# Mutations in a minibinder against protein adenylyltransferase

Target, protein adenylyltransferase: MIQEFRKFVGFKVLEYFITHQSAEVHLKELSRRLKISPGSAKTYCDIFERDCILRVKRKGNLKLFTLNNDDFAVRELKKAYYATLLKELGIEKIAENCISLAIYGSFASGNFDEMSDLDILIIGEEEDVNRDLILELQEKLGREIQLTVLPYYRWEKMKKEGNKFAESVLRNYILIKGAEL

Starting binder: HDFLKELLDFARSQGLRVIVDRRKGTINVYSGRGLLVLQIYKRGDYYVVAVFRPSGPYNVIPLPIDPAEADKARRNLRIIKRKVRAFNEEEAQ

Nothing here was measured: every structure and every effect on binding was computed.

## 1. V18I

Binder V18, in strand 1, had no lasting contact with the target. With isoleucine there, predicted affinity was essentially unchanged. I18 was no more involved in the interface than valine had been, and the starting design remained the reference.

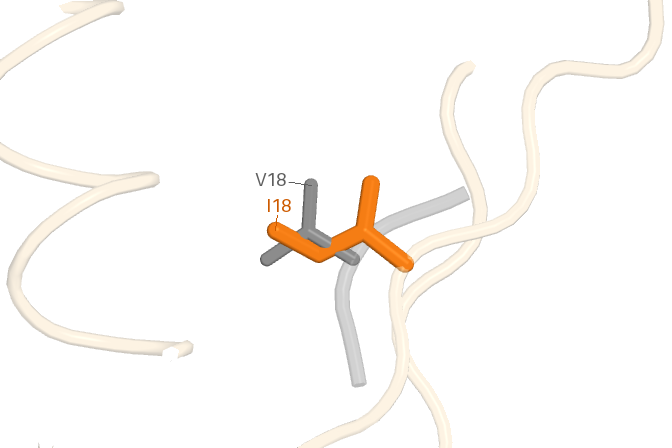
V18I, with the old side chain in gray and the new in orange; target residues, blue in close-ups, are too distant to appear here. These views use one predicted model apiece and draw its polar contacts as dashes; the text follows the consensus of the predictions, so the two can differ.

## 2. D71E

D71, in the binder's helix 2, also lacked a steady partner. Lengthening it to glutamate left predicted affinity about level, and the reference stood. E71 found no partner either; elsewhere, binder R53 lost its hydrogen bond to target Q146 at no evident cost.

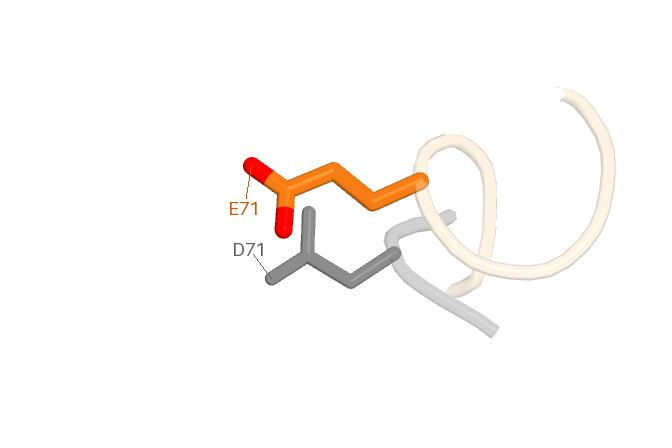
D71E, with no target residue near enough to draw.

## 3. F52I

Binder F52, in strand 4, only grazed target R131. Predicted affinity fell sharply with isoleucine, and the mutant could not be placed reliably on the target. So slight a contact did not explain the loss; the aromatic ring may have supported the binder's own fold.

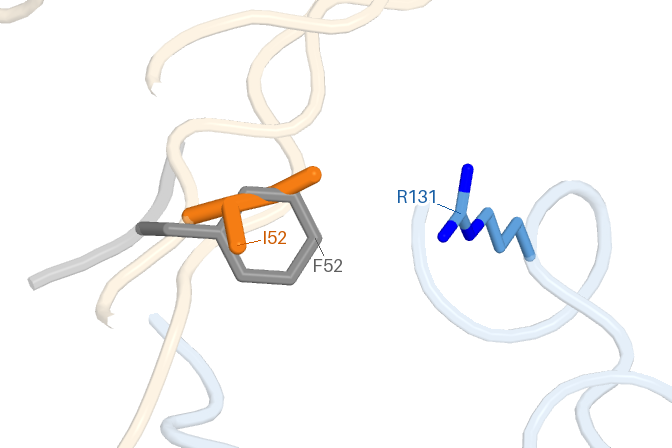
F52I beside target R131.

## 4. V48D

V48, also in binder strand 4, rested against target L135. Aspartate lowered predicted affinity and left the binding mode uncertain. A carboxylate is costly to strip of water, which probably made it a poor neighbor for leucine.

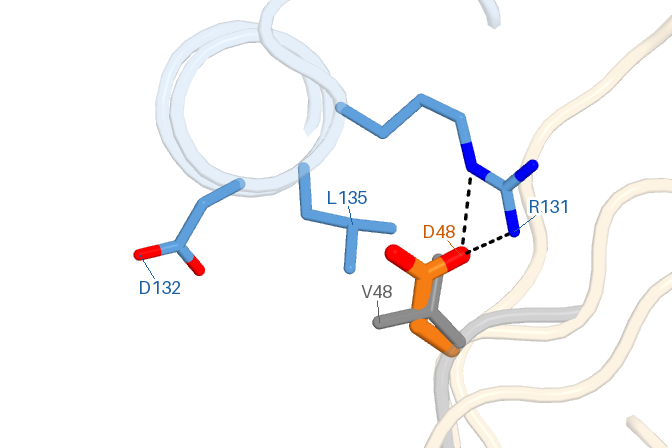
V48D with target R131, D132 and L135.

## 5. P57K

P57, in binder strand 5, lay against target Q146 and L147. With lysine, predicted affinity rose substantially, and this mutant became the reference.

K57 packed against target Q146 and F165. Binder Y58 gained contact with target V149, and binder N59 formed hydrogen bonds to target D117 and Q146, although binder R53 lost its bond to Q146. Lysine's long aliphatic stem probably supplied the reach to F165, while removing proline's backbone constraint may have let the strand settle more closely.

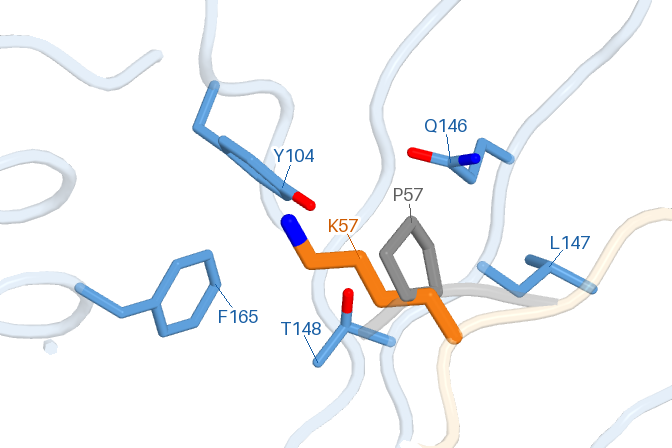
P57K among target Y104, Q146, L147, T148 and F165.

## 6. Q39E

Binder Q39, in strand 3, was hydrogen-bonded to target R131. Glutamate raised predicted affinity and joined K57 in the reference. The hydrogen bond had become a salt bridge. Since the two side chains are nearly the same shape, the gain likely came from placing a negative charge against arginine.

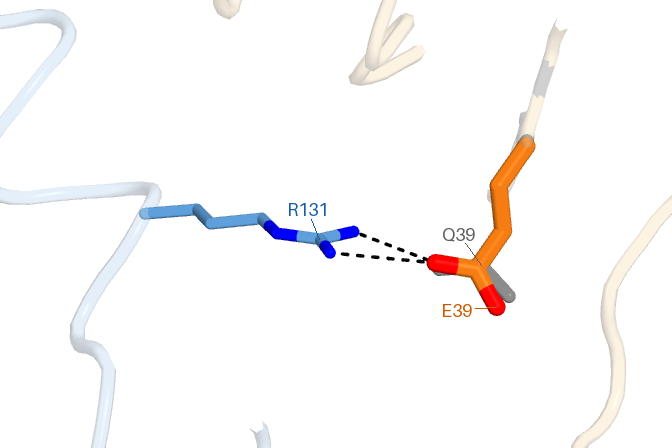
Q39E beside target R131.

## 7. R33K/N59H/P62S

Binder R33 sat in a loop without a steady target contact. In strand 5, N59 hydrogen-bonded to target D117, E144, Q146 and the I145 backbone, and binder P62 touched target L135. Predicted affinity rose, and all three mutations entered the reference.

H59 kept the bond to D117 and lay against E144 and Q146, S62 still touched L135, and K33 stayed out of the interface. Binder R53 regained its bond to Q146, while binder V48 and Y58 lost their packing against target L135 and R131, respectively. Removing another proline may have relaxed the strand, but the individual contributions could not be separated.

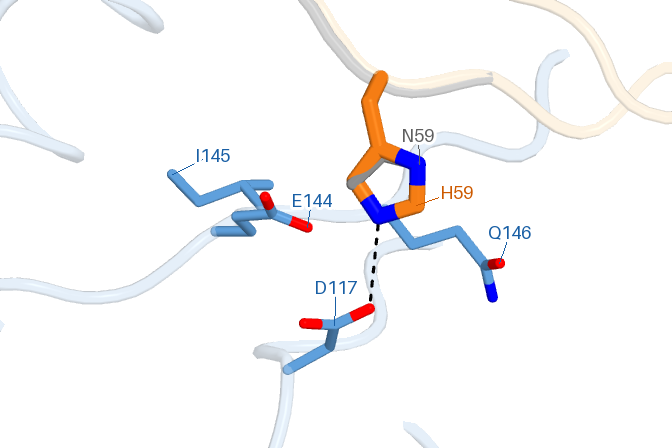
N59H with target D117, E144, I145 and Q146.

## 8. G32S/R43K/S62P

In the binder, loop residue G32 had no regular partner, R43 in strand 3 formed a salt bridge with target D132, and S62 touched target L135. The combination lowered predicted affinity and was dropped.

K43 preserved the bridge, P62 still met L135, and S32 engaged nothing. The hydrogen bond to D132 passed from binder Y46 to Y41, and packing shifted around target R131 and L135. These exchanges offered no clear explanation for the fall.

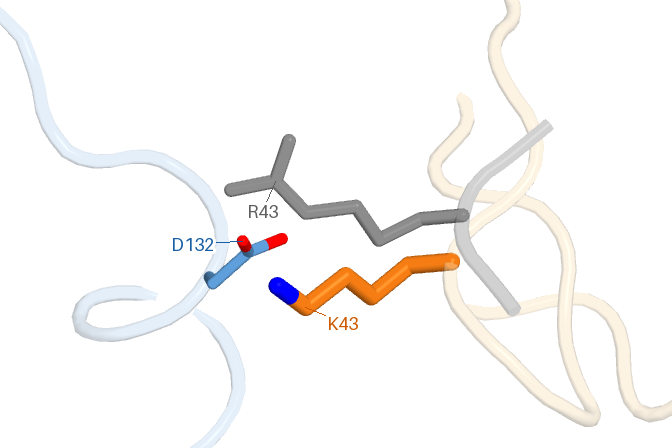
R43K beside target D132.

## 9. Y58E

Binder Y58, in strand 5, hydrogen-bonded to target E126, packed against E126, L147 and V149, and paired backbone to backbone with L147. Predicted affinity fell on changing it to glutamate.

E58 retained the backbone bond and packing with L147 and gained a salt bridge to target R131, but it lost V149 and sat close to the negative E126. Repulsion and the missing ring probably outweighed the new bridge.

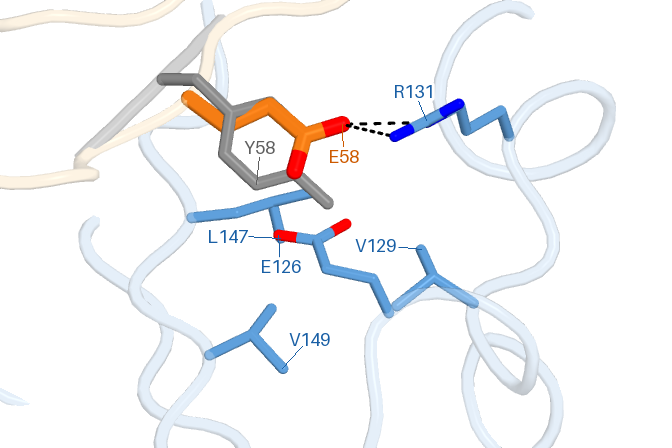
Y58E among target E126, V129, R131, L147 and V149.

## 10. S62D

Binder S62 rested on target L135. Aspartate in its place brought predicted affinity down. D62 kept that contact but approached target E139, so the likely cost was like-charge repulsion, perhaps compounded by holding a charge against leucine.

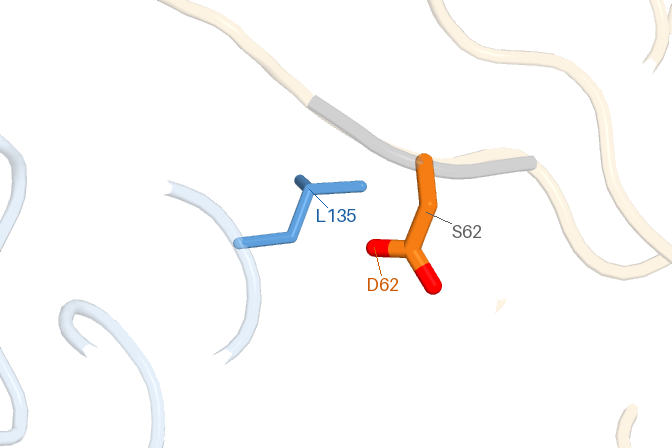
S62D beside target L135.

## 11. R43Y/G56L/S62V

Binder R43 was paired with target D132; in strand 5, binder G56 brushed target L147 and S62 met target L135. Predicted affinity fell steeply, and no dependable bound arrangement emerged. Tyrosine could not replace the salt bridge, and leucine may have crowded a position suited to glycine, but no single mutation could be blamed.

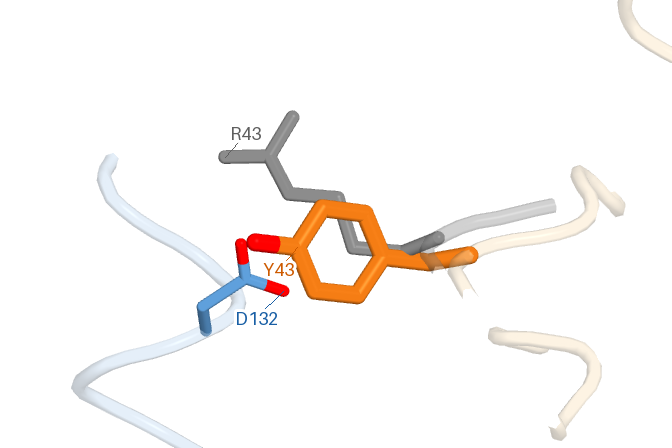
R43Y beside target D132.

## 12. R53H/Y58Q/I61V

Binder R53, in strand 4, hydrogen-bonded to target Q146. In the binder's strand 5, Y58 covered target E126, L147 and V149, and I61 made glancing contact with target L135. The result was a large fall in predicted affinity.

H53 lost hold of the target, and V61 stayed marginal. Q58 kept the L147 contacts and hydrogen-bonded to target E126 and R131, but no longer packed against V149. Binder K57 lost its packing with target Q146 and F165, and binder H59 traded its bond to target D117 for one to Q138. Together, the mutations appeared to unsettle strand 5.

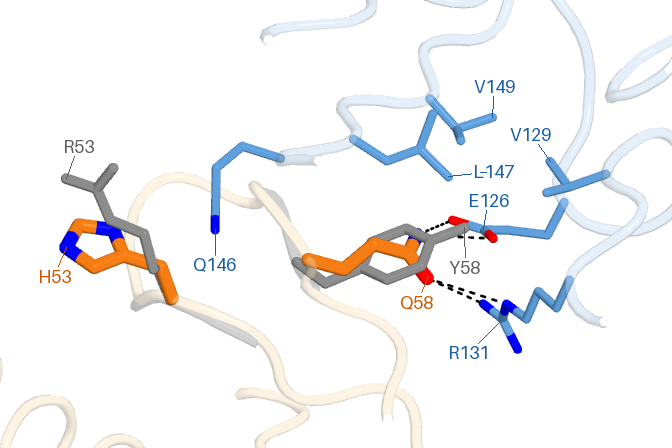
Y58Q and R53H with target E126, V129, R131, Q146, L147 and V149.

## 13. E39N/H59N/S62P

Binder E39 formed the salt bridge to target R131, binder H59 contacted target D117, E144 and Q146, and S62 touched target L135. This mutant fell below the reference in predicted affinity.

N39 made only a hydrogen bond to R131. N59 bonded to D117, E144 and Q146, P62 stayed on L135, and binder R53 released Q146. Losing the charge pair plausibly contributed, in line with Q39E, though the restored proline may also have mattered.

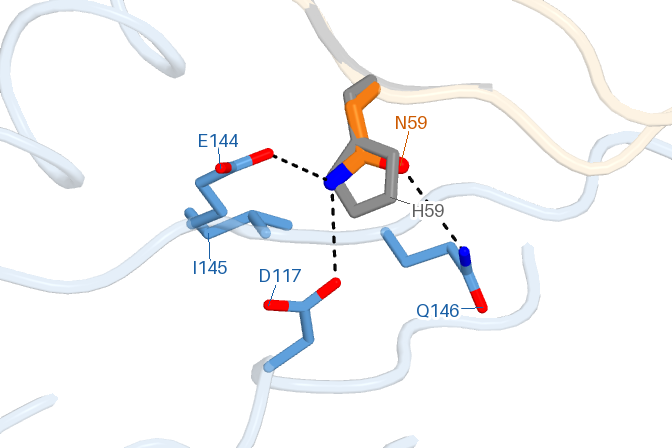
H59N with target D117, E144, I145 and Q146.

## 14. R53K/H59N/N88L

Binder R53 and H59 hydrogen-bonded to target Q146 and D117, respectively, while N88 in helix 2 had no stable contact. Predicted affinity held about steady, and the reference was kept.

K53 only skimmed Q146, N59 bonded to target D117, E144 and Q146, and L88 remained uninvolved. Binder V48 and Y58 recovered their packing against target L135 and R131. Unless opposing effects cancelled, neither R53 nor H59 was essential.

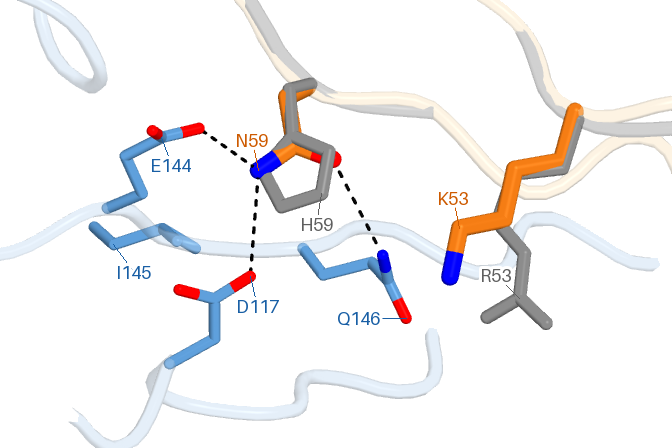
H59N and R53K with target D117, E144, I145 and Q146.

## 15. H59N/S62P/I80M

Binder H59 bonded to target D117 and lay against E144 and Q146; binder S62 touched target L135, and I80 in helix 2 had no steady partner. Here predicted affinity fell.

N59 bonded to target E144, Q146 and the I145 backbone, but not D117. P62 kept L135, M80 engaged nothing, and binder Y58 regained target R131. Every mutant restoring P62 had lost ground, whereas N59 alongside S62 had been tolerated. That pointed toward proline, although it was never tested alone.

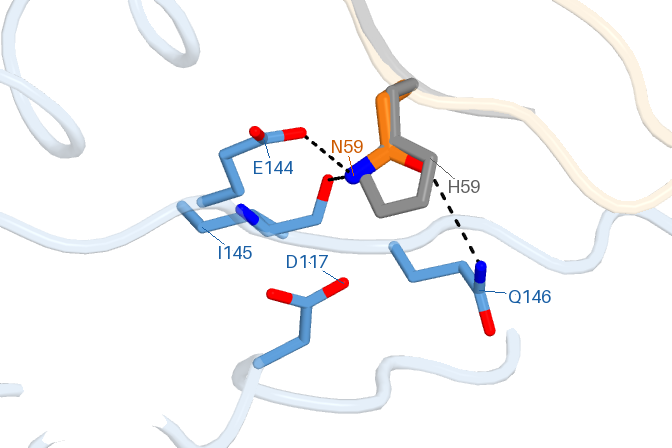
H59N among target D117, E144, I145 and Q146.

## 16. R43K/Y58I/K72N

Binder R43 and K72, the latter in helix 2, formed salt bridges with target D132 and E139, respectively. Binder Y58 spanned target E126, L147 and V149. Mutating all three sent predicted affinity far lower.

K43 kept its bridge, but N72 lost contact. I58 retained the L147 backbone bond and V149 packing while giving up E126 and the packing against L147. Contacts rearranged around target R131, D132 and L135, and binder R53 lost its bond to target Q146. The missing tyrosine and E139 bridge probably both contributed.

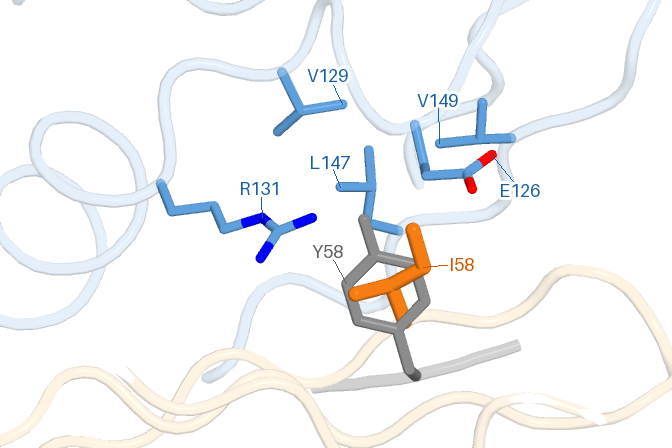
Y58I among target E126, V129, R131, L147 and V149.

## The final design and what the target favors

Mutant 7 was the best design, carrying R33K/Q39E/P57K/N59H/P62S relative to the start. Its predicted affinity was far above the starting binder's, and its interface was modelled with confidence.

Final binder: HDFLKELLDFARSQGLRVIVDRRKGTINVYSGKGLLVLEIYKRGDYYVVAVFRPSGKYHVISLPIDPAEADKARRNLRIIKRKVRAFNEEEAQ

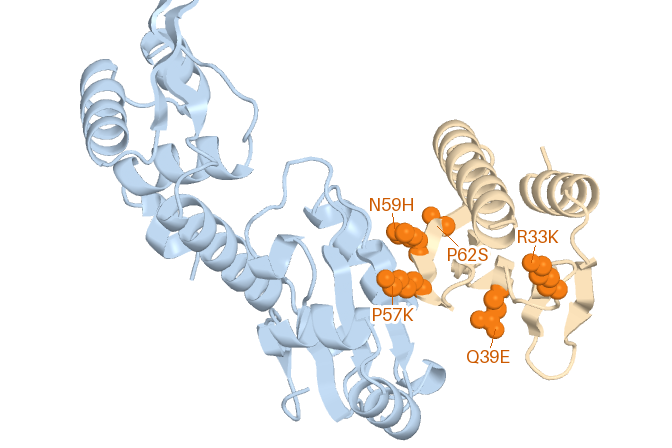
The final complex, with the target in pale blue, the binder in pale orange and side chains that differ from the start as orange spheres.

The predictions favored a binder whose strand 5 paired with the target backbone at L147. Along that binder strand, they preferred lysine to proline at 57, reaching target F165, and tyrosine at 58, combining a hydrogen bond to target E126 with packing against L147 and V149. Histidine or asparagine suited position 59, facing target D117, E144 and Q146. Binder V60, never varied, lay against target R131, I134 and L135. Small, neutral serine appeared best at 62.

Around the strand, the favored design matched charges: an acid at binder 39 for target R131, and bases at 43, 72 and 83 for target D132, E139 and E144, although only position 39 was tested alone. The predictions also favored keeping binder F52 aromatic and V48 nonpolar. They disfavored acids at binder 48, 58 and 62, next to target L135, E126 and E139, and, more tentatively, proline at 62.